# A nanobody against a ribonuclease P protein

A leucine projected from a helix at the centre of the binding site, with the starting nanobody's hydrophobic side chains gathered around it. It belonged to the target, the ribonuclease P protein component from the Parcubacteria group.

Target sequence: MISKNRRIPRELFKPLLESRKYFNSAHFSLRIAKAETPRLTISVSKKVSKKAVVRNKIRRRVYSAVHNLMPELSDNLFLLIAKAGSENIKGQDLKDELVELLKKV

Starting nanobody: QVQLQESGGGLVQAGGSLRLSCAASGSDFSDSFMGWYRQAPGKQREFVAISHDEYTSYAGSVKGRFTISRDNAKNTVYLQMNSLEPEDTAVYYCNVVLGPNSYWGQGTQVTVSA

Computed backbone of the complex, before any changes:
């Protein structure tokens, strides 16, 4: 689980709104904007699941999977957005997908 | 085809309130950014507020007075504007960002008289 200071603060969501850098994988999309330090947040909407327990499980899996990747991330804001079906990916498959997605940056 | 329909503008006295609405149609907006910009006469369009998932952010000039909210069942974003000042007079534009695409409403006039 990455610490809150490595997550995107609310006041920095405007650069993400204005960014044109958008990437996809099977279970996630990624929007990035330039920043002074790398920050990452996973967004899981009720479209993925109406159950908060399920959405929080996806968040925990993603944050666990990216924990060791954080030092290698470029100086950007990284907003991951979970797609429908993302509750079904976990473990090494999840990590491999996120590595491939983040390499597109 | 994405369509945005704004409403709720008008004339109000200083200290008053207005609520703007922007209804989006033509796509799945679950993962969209929805927000508001404004443009006063002779000035550049400026950011007002943004909503994405549970996150909201505001321009400093409106923080504490304006509240953005959304109803995902109706694909509608709202801007509740309280304690209005003459300096808030502008055309207010709805903005929706979905994937690589950005969409803009036609604008709604807000006029705040002294």
């Amino acid at each position: 689980m990455i610490s809150k200071n490595r997550r995107i603060p609310r006041e920095l969501f405007k650069p993400l709104l204005e960014s044109r850098k958008y990437f996809n994988s099977a279970h996630f999309s990624l929007r990035i904007a330039k920043a002074e330090t790398p920050r990452l947040t996973i967004s899981v909407s009720k479209k993925v699941s109406k159950k908060a327990v399920v959405r929080n499980k996806i968040r925990r899996r993603v944050y666990s999977a990216v924990h060791n990747l954080m030092p290698e991330l470029s100086d950007n804001l990284f907003l991951l957005i979970a797609k429908a079906g993302s509750e079904n990916i976990k473990g090494q498959d999840l990590k491999d997908e996120l590595v491939e997605l983040l390499k597109k940056v | 085809q994405v369509q945005l329909q704004e409403s709720g503008g008008g004339l109000v006295q200083a200290g008053g309130s207005l609520r703007l609405s922007c209804a989006a149609s033509g796509s799945d907006f679950s993962d969209s950014f929805m927000g508001w910009y404004r443009q006063a006469p002779g000035k550049q369009r400026e950011f007002v507020a943004i909503s994405h998932d549970e996150y909201t952010s505001y321009a400093g000039s409106v923080k504490g007075r304006f509240t953005i909210s959304r109803d995902n069942a109706k694909n509608t974003v709202y801007l509740q504007m309280n304690s209005l000042e003459p300096e808030d007079t502008a055309v207010y534009y709805c903005n929706v960002v979905l994937g690589p695409n950005s969409y803009w409403g036609q604008g709604t006039q807000v006029t705040v008289s002294a």

All structures here were computed, so every effect on binding is a prediction rather than a measurement. Numbering is sequential along each chain and follows no antibody scheme, and the central leucine is target Leu17. Each mutant was made from, and compared with, the working design, meaning the best one up to that point.

## Around the target helix

Tyr55Arg, in the binder's CDR2, ranked better and became the working design. The tyrosine had rested against target Phe13 and Thr41, and the arginine kept only Phe13. Elsewhere, binder Asp31 gained a salt bridge to target Lys47, so the benefit may have been indirect.

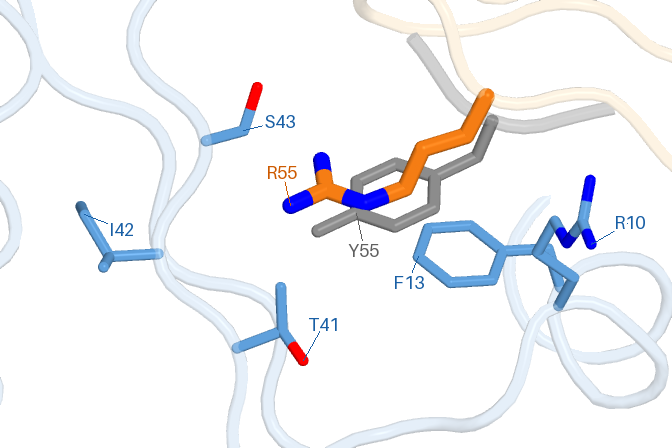
Tyr55Arg near target Phe13 and Thr41, with the old side chain gray, the new one orange and target residues blue. These views use one predicted model apiece and draw its polar contacts as dashes; only those that persist from model to model count as bonds in the text.

Val97Trp, in CDR3, was predicted to be very harmful. The valine had sat against target Leu17, whereas the mutant could not be placed reliably on the target. The bulky indole probably lacked room there.

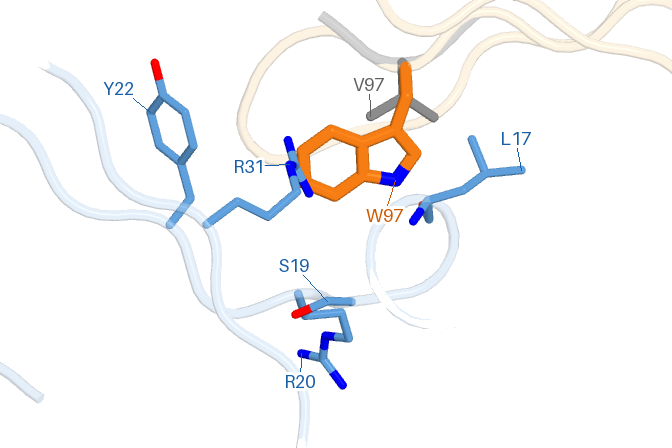
Val97Trp overlaid on the earlier design's pose, near target Leu17, Tyr22 and Arg31.

## The CDR1 and CDR3 flanks

Asp28Gln, in CDR1, ranked far worse. The aspartate had formed a salt bridge with target Lys47, and with neutral glutamine no dependable binding mode emerged. Losing the charge pair was a plausible cause.

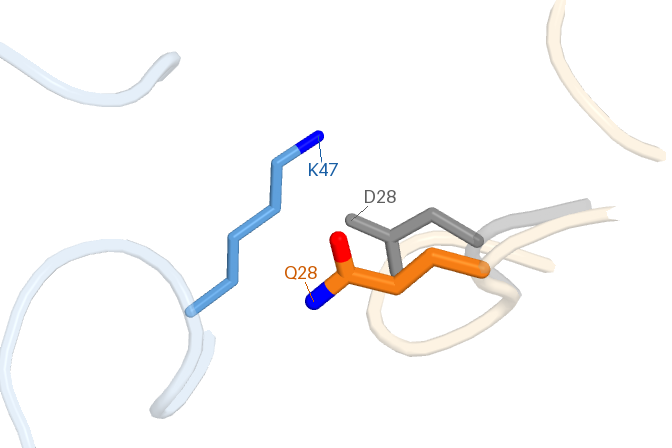
Asp28Gln superimposed on the earlier design's pose, beside target Lys47.

Ser102Arg, in CDR3, was predicted to strengthen binding and was carried forward. Serine had made no lasting contact, but arginine hydrogen-bonded to the backbone of target Leu17 and Ser19 and lay against Glu18. These gains apparently outweighed the nearby positive charges of target Arg20 and Arg31. Binder His52 also picked up target Leu79, while binder Ser57 lost its hydrogen bond to the backbone of target Arg10.

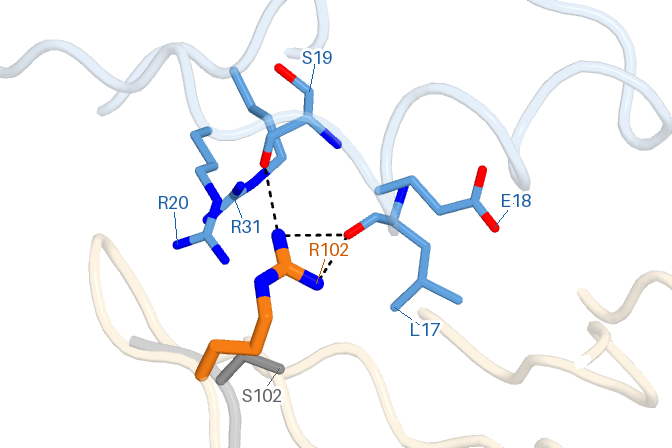
Ser102Arg with target Leu17, Glu18, Ser19, Arg20 and Arg31.

Pro100Leu was predicted to diminish binding sharply. The CDR3 proline had leaned on target Tyr22, and the mutant's position on the target was uncertain. Proline both suits aromatic faces and restricts a loop's shape, and leucine may have failed to supply either feature.

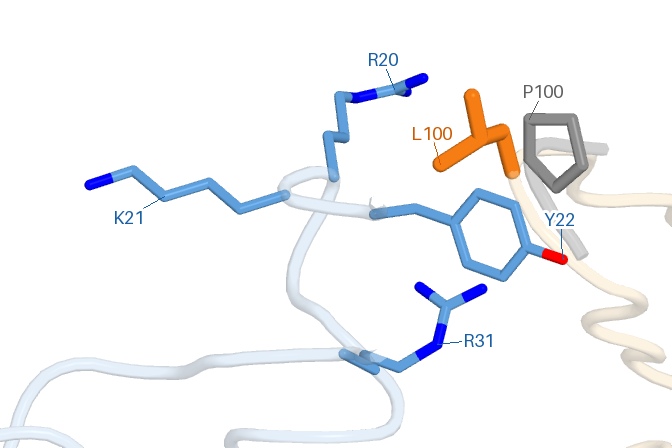
Pro100Leu laid over the earlier design's pose, near target Tyr22 and Arg31.

Arg102Leu ranked far worse, so arginine stayed. Leucine's side chain cannot donate hydrogen bonds, and the contacts with target Leu17, Glu18 and Ser19 disappeared. Binder Asp28 regained a salt bridge to target Lys47, and binder Ser57 its bond to target Arg10, but these evidently did not compensate.

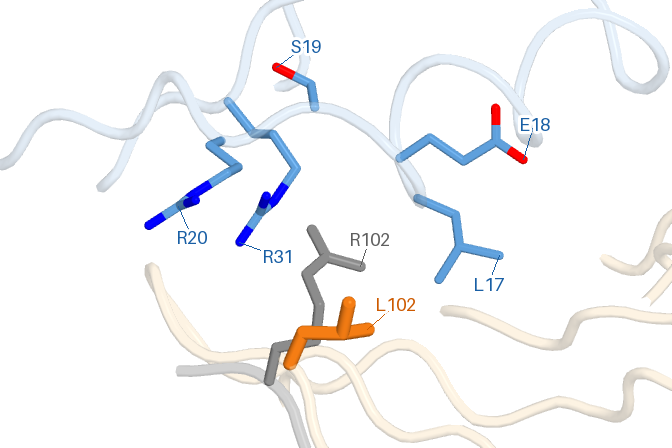
Arg102Leu beside target Leu17, Glu18 and Ser19.

## CDR2 and CDR3 on the hydrophobic face

His52Thr, in CDR2, was predicted to weaken binding greatly. Histidine had reached Leu79 on a target strand, while the shorter threonine held no consistent contact. Binder Asp53 gained contacts with target Ser45 and the Lys46 backbone, and binder Glu54 with target Ser43. However, the binder lost its Asp31 salt bridge, along with the packing of Phe33 on target Leu16 and Tyr37 on target Leu17, suggesting a shift away from the helix.

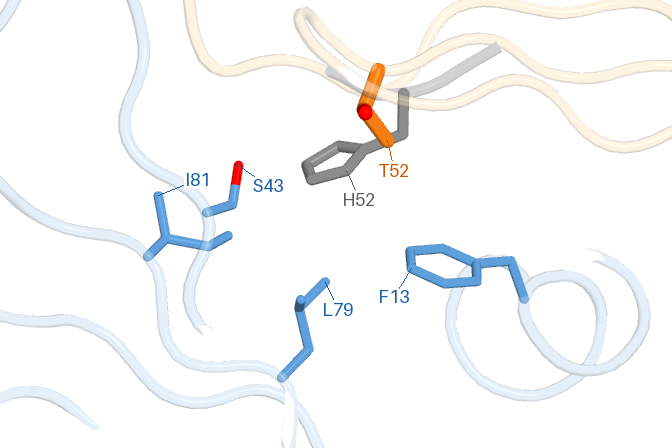
His52Thr among target Phe13, Ser43, Leu79 and Ile81.

Pro100Val ranked far worse. Proline's contact with target Tyr22 again gave way to a complex that could not be modelled with confidence. Since valine is close to proline in size, the ring itself seemed to matter.

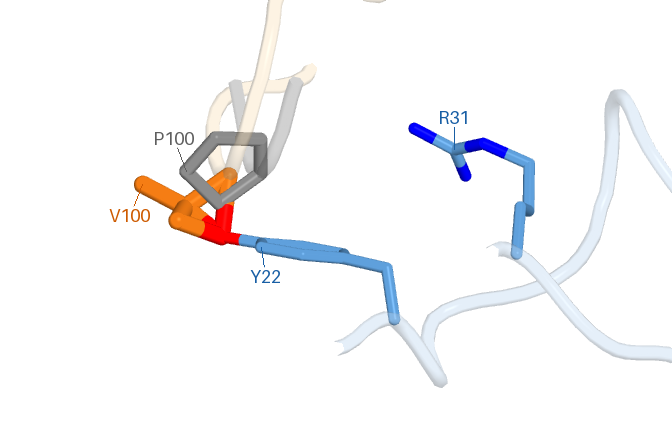
Pro100Val near target Tyr22 and Arg31.

Val97Asn was predicted to be very harmful. A polar amide took the place of the valine touching target Leu17, and no reliable arrangement was found. Together with the tryptophan result, this suggested a need for a side chain both compact and nonpolar.

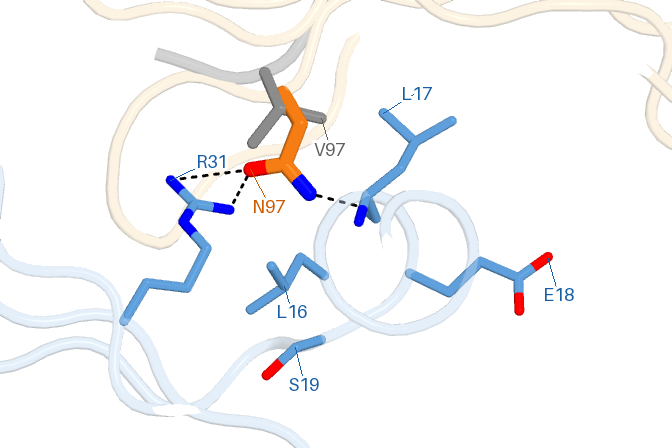
Val97Asn near target Leu16, Leu17 and Arg31.

His52Leu was predicted to be harmless, ranking about level, and was not kept. Leucine retained target Leu79 and added Phe13, and binder Ser57 recovered its bond to the target Arg10 backbone. Binder Asp53 lost its hold on target Ser43, which may have cancelled those gains.

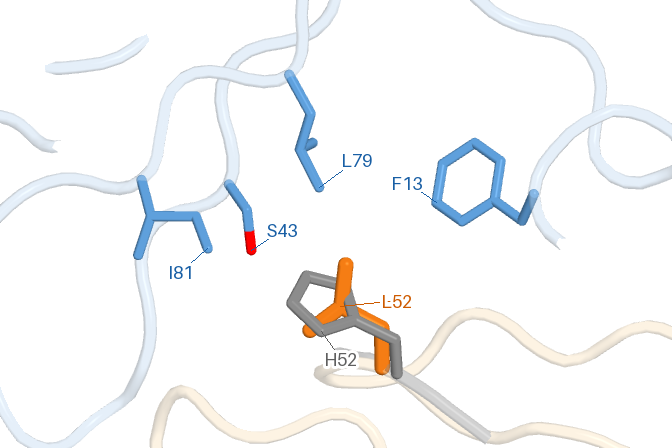
His52Leu with target Phe13, Ser43, Leu79 and Ile81.

Asp53Thr ranked worse. The CDR2 aspartate had packed against target Ser43 and hydrogen-bonded to it, whereas threonine only grazed it. A carboxylate was probably the better-placed acceptor for the serine hydroxyl.

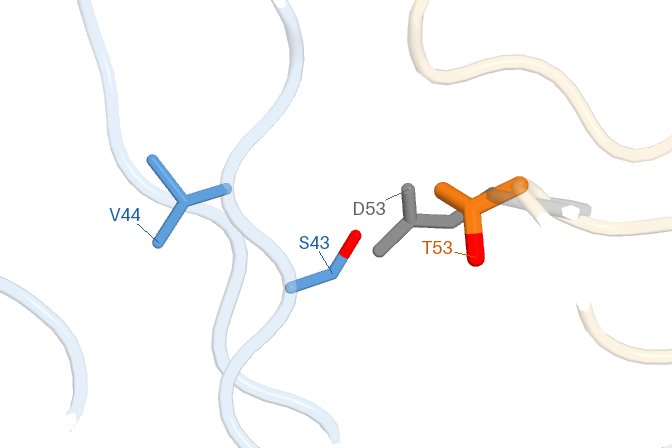
Asp53Thr beside target Ser43 and Val44.

His52Phe was predicted to boost binding greatly and entered the working design. Where histidine had met only target Leu79, phenylalanine spanned Phe13, Ser43, Leu79 and Ile81. Its large nonpolar ring seemed to fill the space between helix and strands, and unlike leucine it left the neighbouring Asp53 hydrogen bond intact.

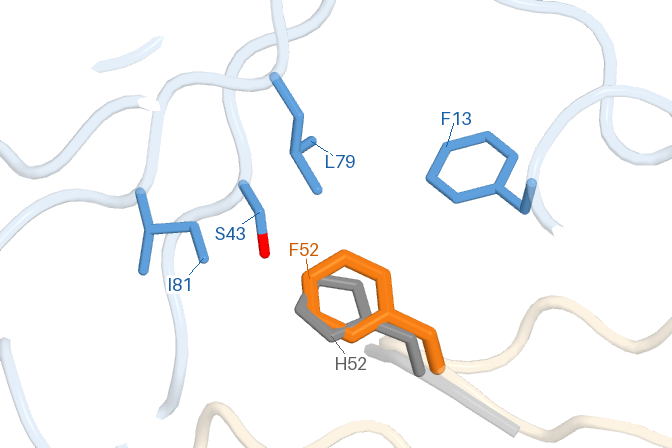
His52Phe among target Phe13, Ser43, Leu79 and Ile81.

## CDR1 and the polar rim

Asp28Glu was predicted to be harmless but no improvement, and aspartate remained. By this stage the aspartate only brushed target Lys47, as did the glutamate. This replacement preserved the charge that glutamine had removed, although the two were tried in different working designs.

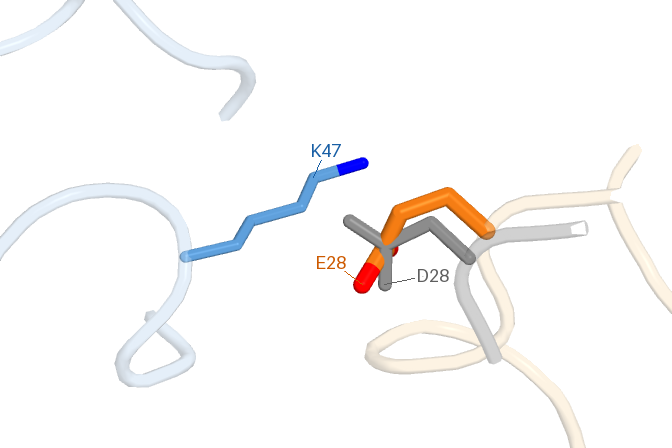
Asp28Glu beside target Lys47.

Phe33Arg, in CDR1, was predicted to weaken binding severely. The phenylalanine had covered target Leu16, Leu17, Arg31 and Leu79, and the mutant had no convincing placement. A positive charge was probably ill suited to sitting among leucines and next to another arginine.

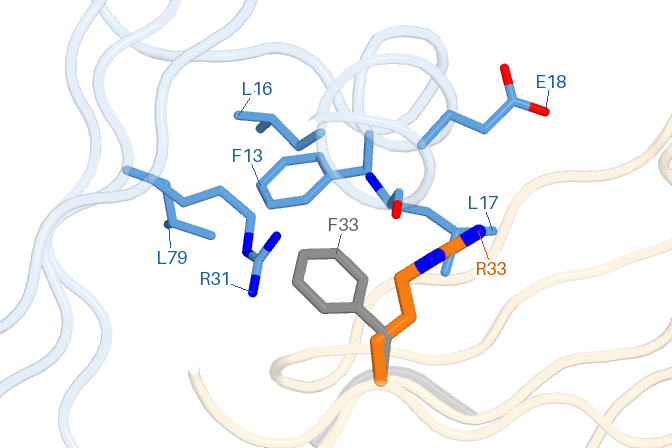
Phe33Arg overlaid on the earlier design's pose, with target Leu16, Leu17, Arg31 and Leu79.

Asp53Pro was predicted to diminish binding. Proline has no side-chain acceptor and scarcely reached target Ser43, so the lost hydrogen bond was again a likely cause. A new salt bridge from binder Glu54 to target Arg59 did not appear to make up for it.

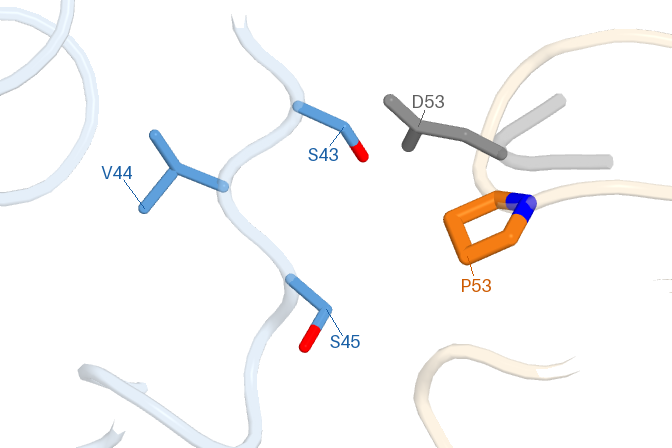
Asp53Pro near target Ser43, Val44 and Ser45.

Arg102His ranked about the same and was not adopted. Histidine kept the contact with target Glu18 and the hydrogen bond to the Ser19 backbone, lost the bond to Leu17, and settled against Arg20. Less charge repulsion may have balanced the missing bond.

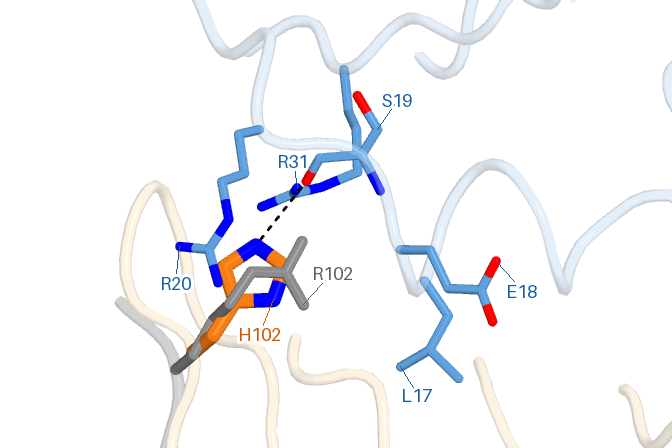
Arg102His with target Leu17, Glu18, Ser19 and Arg20.

## The whole interface

The best design overall was Tyr55Arg/Ser102Arg/His52Phe, which ranked far better than the start and had a confidently predicted interface.

Final nanobody: QVQLQESGGGLVQAGGSLRLSCAASGSDFSDSFMGWYRQAPGKQREFVAISFDERTSYAGSVKGRFTISRDNAKNTVYLQMNSLEPEDTAVYYCNVVLGPNRYWGQGTQVTVSA

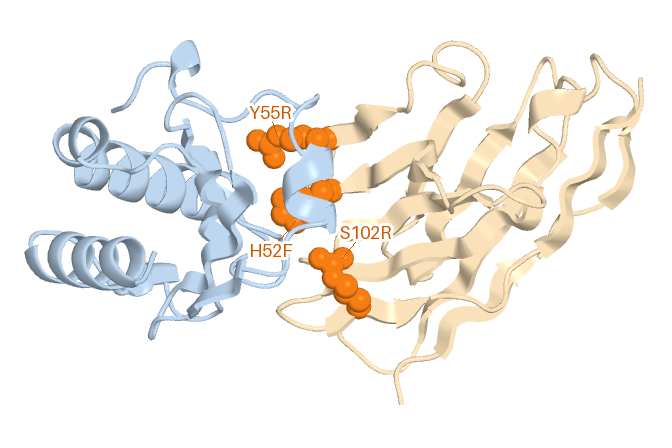
The final complex, with the target pale blue, the binder pale orange and the Tyr55Arg/Ser102Arg/His52Phe side chains as orange spheres.

The predictions favored a nonpolar core. Binder Phe33, Tyr37, Phe47, Ile50 and a compact Val97 surrounded target Leu17, though only positions 33 and 97 were varied. Beside them, a large hydrophobic ring at binder position 52 best joined target Phe13 to Leu79 and Ile81.

Around that core, they favored a binder with Pro100 against target Tyr22, Asp53 bonded to target Ser43, and arginine or histidine at position 102 to hydrogen-bond with the target backbone at Ser19. Arginine was preferred to tyrosine at binder position 55, and either acidic residue served at 28. The changes they disfavored were a positive charge at 33, a small polar residue at 52, great bulk or polarity at 97, leucine at 102, and loss of the proline at 100 or the carboxylates at 28 and 53.